# Mutational series of a nanobody against UPF0292 protein TON_0187

Target, UPF0292 protein TON_0187 from *Thermococcus onnurineus*: MYAENYKRFEELIDKLREFEGAIIVEGPRDEVALRNLGVRAEIIRLSRLPLSEIALIASSYGEVMILTDFDRKGEELARKLLRYLEGYPCRVDSETRKELKRIAKKDIKGIEDLYGLYLKVISVSDPHLEGIR

Starting nanobody (numbered sequentially, not by an antibody scheme): QVQLVESGGGLVQAGGSLRLSCAASGFTSSLSLMAWFRRAPGKEREFVAAIILRNDITFYTDSVKGRFTISRDHAKNTVSLQMNSLRPEDTAVYYCAAAAVSPSGENPKMYWGQGTRVTVSA

Predicted structure:
Amino acid sequence: MYAENYKRFEELIDKLREFEGAIIVEGPRDEVALRNLGVRAEIIRLSRLPLSEIALIASSYGEVMILTDFDRKGEELARKLLRYLEGYPCRVDSETRKELKRIAKKDIKGIEDLYGLYLKVISVSDPHLEGIR
Amino acid sequence: QVQLVESGGGLVQAGGSLRLSCAASGFTSSLSLMAWFRRAPGKEREFVAAIILRNDITFYTDSVKGRFTISRDHAKNTVSLQMNSLRPEDTAVYYCAAAAVSPSGENPKMYWGQGTRVTVSA
């Protein structure tokens, strides 16, 4: 990750920590990564359920963030989920994923690696933070 | 046992009205949402209407807006669908659905009723 993006990356992680709606991710390793980052929102993993049902359930939380992987499949899933969610009475954040992809795609392929990248960024930006638990 | 029981289907002429009801029982967690879906012969099941139970916000597919009203009884975990100005294209089996708040670490699940048939004749 280019150093000019470190501050924005940390801001995006803080945004995740403050988010209180539902976050849609692809699998359990993504959920573990978000929990390690201190994310407290409800996390909904894609499953055997149709995407339309996943989106309907997520909408019941009022605010929904889409955090699928940064590859072509993850992008397609994000577009399909957004299309369903636009018909439901919820606020949808599809931009956080786009920003994370823009600044982190060269370093990681998706959300499951986000915690490791965060630890690397904070150790370079502020070495004092390496000792904080 | 989780159970959803629909009632109120039947035969009605175009322009008529029907009221569907759905009672939910056997949930060990709070319900987050109740909804109606429908399946016309030879077609996929489609969303019709939903109500978010914590705040009573309702929403509808475009083809039923202004004609259908979803409501619920706060005391009984029941939901109703008032269907007015019915059209032949509303002919379908109507399914009640519910989502429960999942325990931490478990993915949410949709529960389905057996369906009630609505036939709208020209």

All structures and binding outcomes described here were predicted by computer, and none was measured.

## Trial 1. L33W

Binder Leu33, in CDR1, lay against target Leu56 and Ser60 on a helix. Its replacement by tryptophan was predicted to impair binding, so the starting nanobody remained the working design. The mutant docked differently, with Trp33 hydrogen-bonded to target Ser59 and resting on Pro89. The indole was probably too large for the space leucine had occupied.

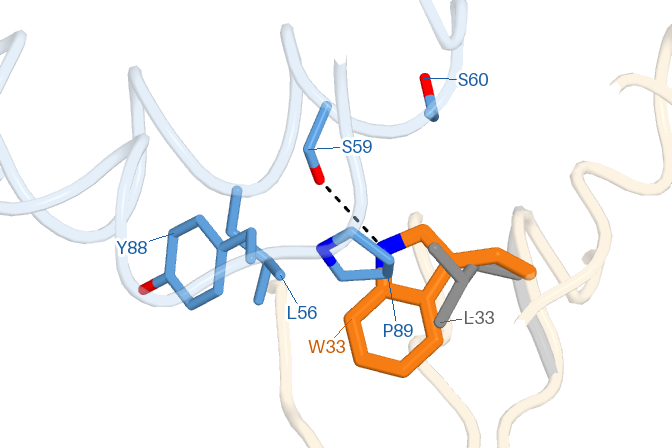
L33W near target Leu56, Ser59, Ser60 and Pro89, with the previous binder overlaid on the new pose (old side chain gray, new orange, target residues blue). Throughout, dashed lines are the polar contacts of just the one model drawn; the text counts only contacts that most of the models share.

## Trial 2. S32L

Leucine replaced CDR1 Ser32, which only grazed target Ser60. The variant ranked higher and became the working design. Leu32 packed against target Tyr61, and binder Asn107 gained contact with target Ile44. The longer, nonpolar side chain likely covered aromatic surface that serine could not reach.

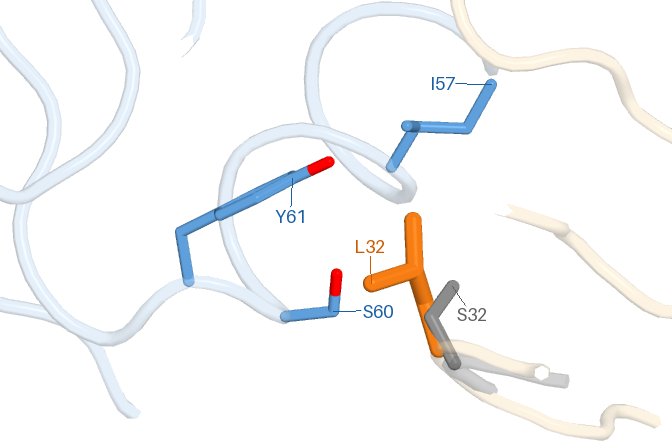
S32L beside target Ile57, Ser60 and Tyr61.

## Trial 3. I52T and E106Y

Two mutations were combined: I52T in CDR2, where isoleucine contacted target Ser60, and E106Y in CDR3, where glutamate brushed target Arg45. The pair ranked far lower and was discarded. No reliable complex was predicted, so contacts could not explain the result. Either reduced nonpolar surface at 52 or added bulk at 106 could have been responsible.

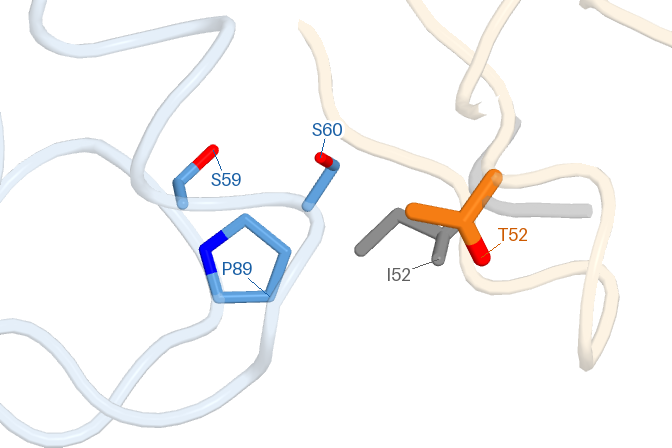
I52T with target Ser59, Ser60 and Pro89.

## Trial 4. L33H and R54V

Histidine replaced binder Leu33, which touched target Leu56, and valine replaced CDR2 Arg54, which hydrogen-bonded to the backbone of target Tyr61. Together they were predicted to impair binding severely, and neither was kept. The binder could not be placed with confidence. Histidine brings polarity to a hydrophobic contact, and a valine side chain cannot donate a hydrogen bond, but these possible costs were not separated.

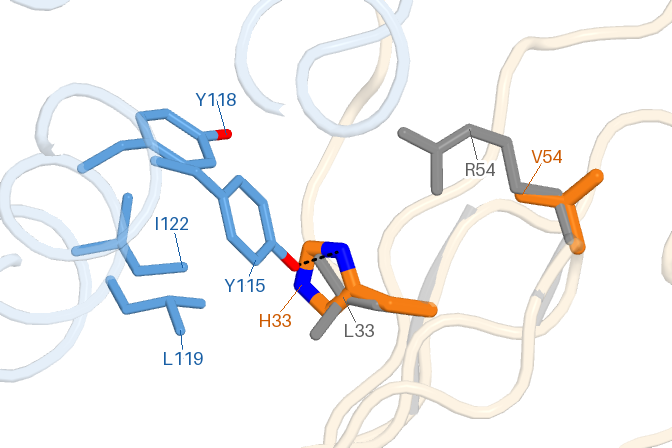
L33H and R54V with target Tyr115, Tyr118, Leu119 and Ile122, the previous binder overlaid on the new pose.

## Trial 5. N107D

CDR3 Asn107 lay on the target strand at Ile44 and Arg45 and hydrogen-bonded to the Arg45 backbone. Mutation to aspartate left predicted binding essentially unchanged and was not adopted. Asp107 formed a salt bridge with target Arg45 but also sat near target Glu31. Repulsion between the two acids, with the loss of the asparagine contacts, may have offset the new attraction.

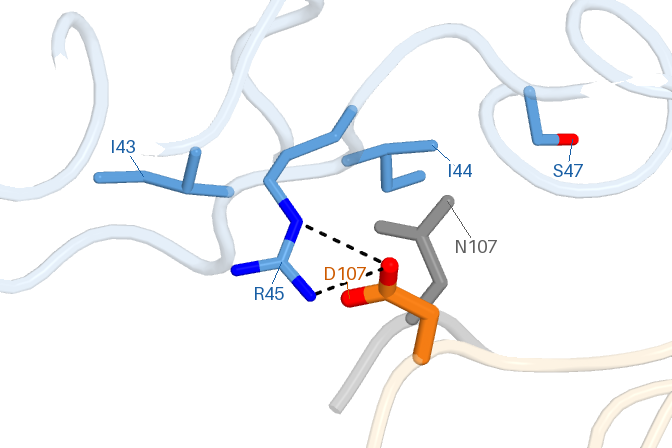
N107D beside target Ile43, Ile44, Arg45 and Ser47.

## Trial 6. E106S

Binder Glu106, in marginal contact with target Arg45, was shortened to serine. The variant ranked about level with the working design, which was retained. Ser106 likewise scarcely reached Arg45, while binder Asn107 gained a hydrogen bond to that residue and lost contact with target Ile44. The glutamate side chain apparently contributed little.

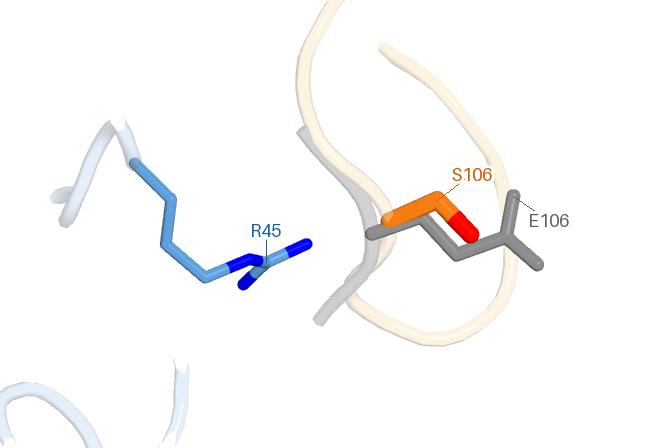
E106S next to target Arg45.

## Trial 7. E106S and N107E

E106S was next paired with N107E. Beforehand, binder Glu106 skimmed target Arg45, and Asn107 engaged target Ile44 and Arg45. The pair was predicted to improve binding slightly, and both mutations entered the working design.

Glu107 formed a salt bridge with target Arg45. Ser106 now packed against target Ile43 and hydrogen-bonded to Glu31 and the Ile43 backbone, while its main chain paired with that of Arg45. Binder Val101, Pro108 and Met110 gained contacts with target Ile44, Leu49 and Glu53, respectively. Because E106S alone was neutral, the gain appeared to require Glu107, although N107E was never tested singly. Glutamate, being longer than aspartate, may have reached Arg45 while letting the loop settle along the strand.

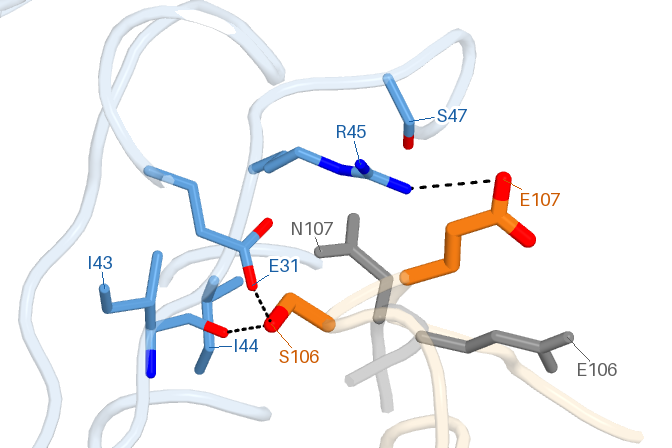
E106S and N107E with target Glu31, Ile43, Ile44, Arg45 and Ser47.

## Trial 8. L32F

Binder Leu32, which rested on target Tyr61, was changed to phenylalanine. This mutant ranked far lower, and leucine stayed. The predicted complex was too uncertain for its contacts to be interpreted. Since leucine outranked both serine and phenylalanine, the site may suit a nonpolar group of moderate size but not a rigid ring.

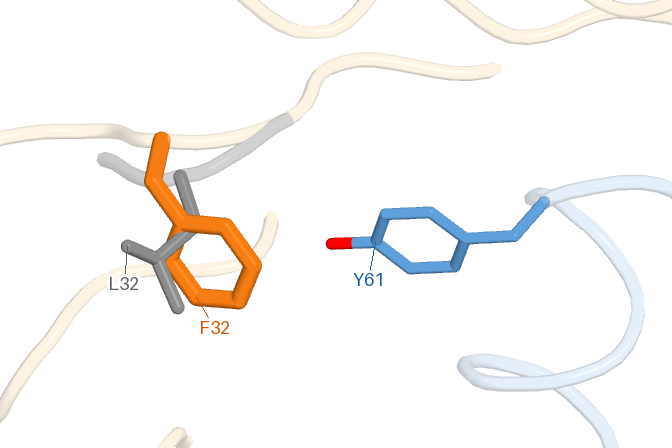
L32F and target Tyr61, with the previous binder overlaid on the new pose.

## Trial 9. E107Y

Tyrosine replaced binder Glu107, the salt-bridge partner of target Arg45. A large impairment of binding was predicted, so glutamate was retained. Tyr107 lay against target Ser47 instead. Binder Ser106 lost its hold on target Ile43, and binder Val101 left target Ile44. Removing the charge and adding bulk probably disturbed the fit of CDR3 on the strand, outweighing new contacts along the target helix.

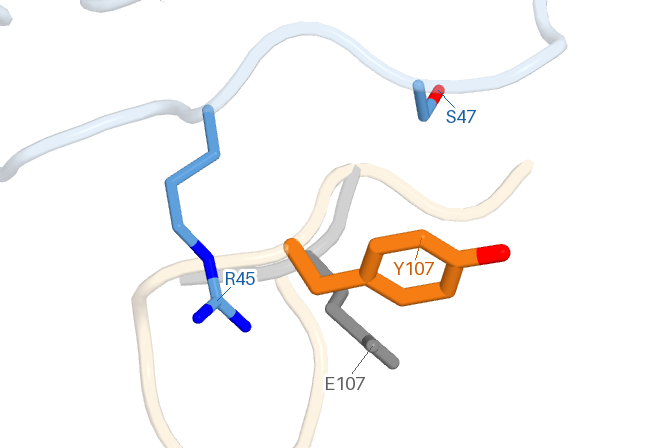
E107Y with target Arg45 and Ser47.

## Trial 10. I57F

The binder's Ile57, in CDR2, touched Pro89 in a target loop. Phenylalanine at this position made no appreciable difference to the ranking and was not carried forward. Phe57 kept the proline contact. Elsewhere, gains included a salt bridge from binder Arg45 to target Glu53, while losses included the bond from binder Arg54 to the target Tyr61 backbone. These shifts may have roughly cancelled.

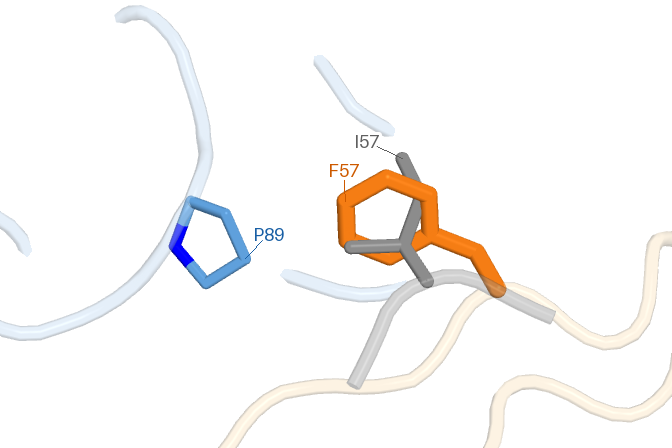
I57F beside target Pro89.

## Trial 11. L32P and L33A

The two CDR1 leucines, Leu32 against target Tyr61 and Leu33 against target Leu56, became proline and alanine. The double mutant ranked far below the working design and was dropped. It yielded no trustworthy binding arrangement. Both mutations shortened hydrophobic side chains, and proline may also have distorted the loop, but their individual effects remained unresolved.

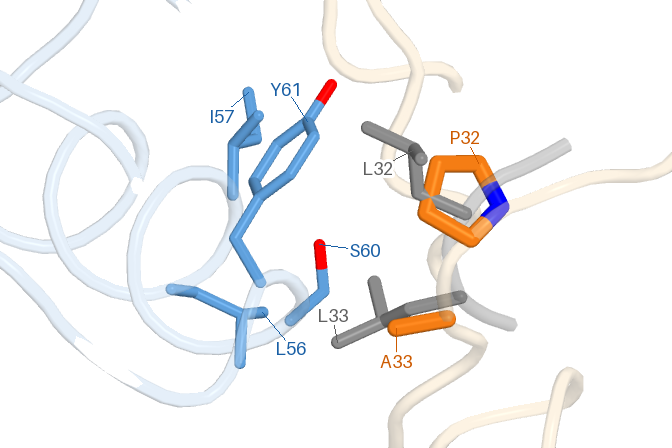
L32P and L33A with target Leu56, Ile57, Ser60 and Tyr61.

## Trial 12. G105S

CDR3 Gly105, whose backbone hydrogen-bonded to target Arg45, was mutated to serine. The variant ranked slightly higher and became the working design. Ser105 preserved that bond, and binder Pro108 gained contact with target Ser47. With no new contact from the serine itself, the benefit may have come from reduced loop flexibility.

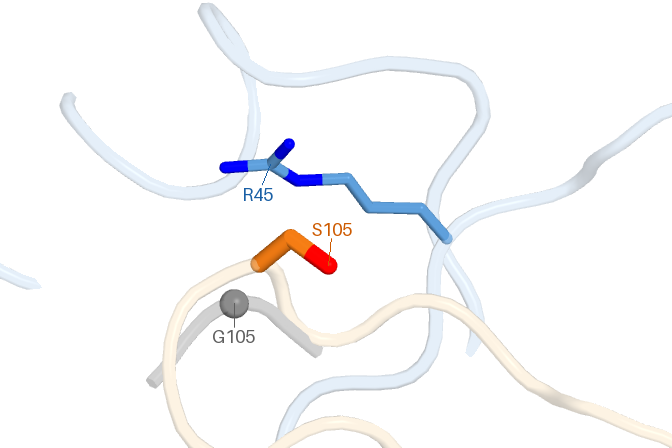
G105S next to target Arg45.

## Trial 13. I57L

Binder Ile57, still resting on target Pro89, was exchanged for leucine. Predicted binding was about the same, and isoleucine was kept. Leu57 maintained the proline contact; binder Leu33 gained contact with target Ile57, and binder Arg54 lost its bond to the target Tyr61 backbone. Together with I57F, this suggested that Pro89 accepts nonpolar partners of several shapes.

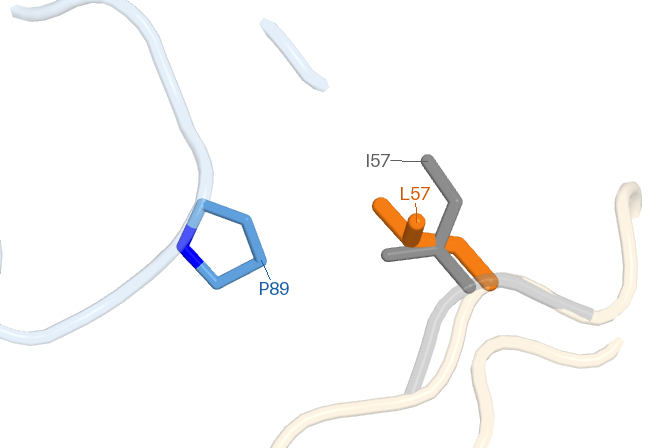
I57L beside target Pro89.

## Trial 14. P108L

Leucine replaced CDR3 Pro108, which nestled among target Ile44, Ser47, Leu49 and Ile57. The mutation was predicted to impair binding greatly and was rejected. Of those four partners, Leu108 retained only Ile44 and Ile57. Binder Leu32, Val101 and Ser105 also lost their interactions with target Tyr61, Ile44 and Arg45, respectively. The compact proline ring probably both fitted this site and held CDR3 in shape.

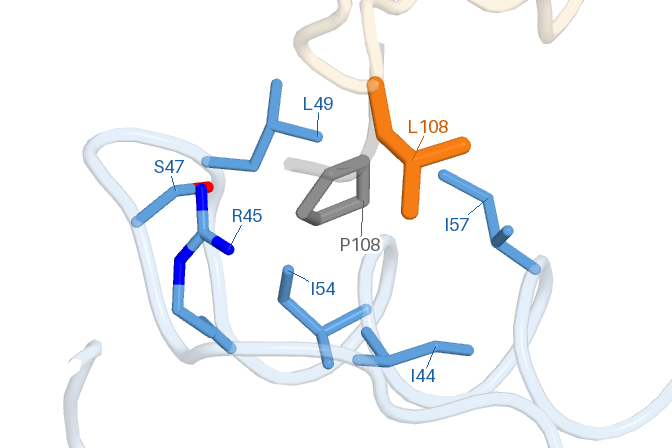
P108L among target Ile44, Arg45, Ser47, Leu49, Ile54 and Ile57.

## Final design and target preferences

The best design carried S32L, G105S, E106S and N107E. It ranked far higher than the starting nanobody, and its interface was predicted with confidence.

Final sequence: QVQLVESGGGLVQAGGSLRLSCAASGFTSSLLLMAWFRRAPGKEREFVAAIILRNDITFYTDSVKGRFTISRDHAKNTVSLQMNSLRPEDTAVYYCAAAAVSPSSSEPKMYWGQGTRVTVSA

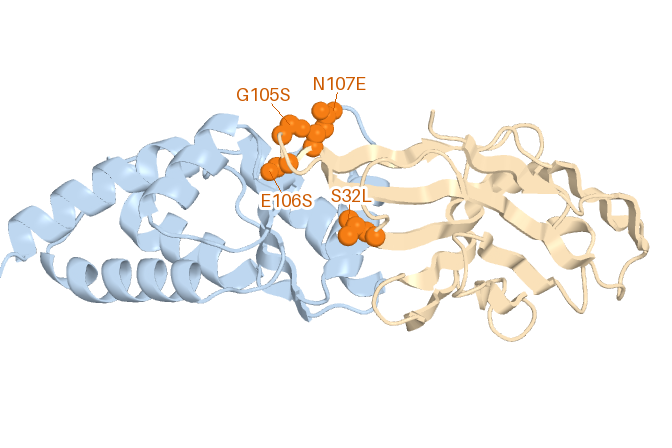
The final complex, with the target pale blue, the binder pale orange and side chains that differ from the start as orange spheres.

The predictions favored nonpolar coverage of the target helix. Binder Leu32 met target Tyr61; binder Leu33, Phe37, Phe47 and Phe59 gathered around target Leu56; and binder Ala99 and Met110 lay on target Ile57. Binder Ile52 contacted target Ser60, and binder Arg54 donated hydrogen bonds to the backbone of target Ser60 and Tyr61. Binder position 57, facing target Pro89, tolerated isoleucine, leucine or phenylalanine.

Along the target strand from Ile43 to Arg45, the predictions favored small serines at binder positions 105 and 106, making backbone hydrogen bonds, followed by glutamate at 107 and proline at 108. The Glu107 salt bridge was not evident in the final complex, so the role of that charge remained uncertain.

The predictions disfavored large aromatic residues at binder positions 32, 33 and 107, and leucine in place of Pro108. They also argued against I52T with E106Y, L33H with R54V, and L32P with L33A, although these were assessed only as pairs.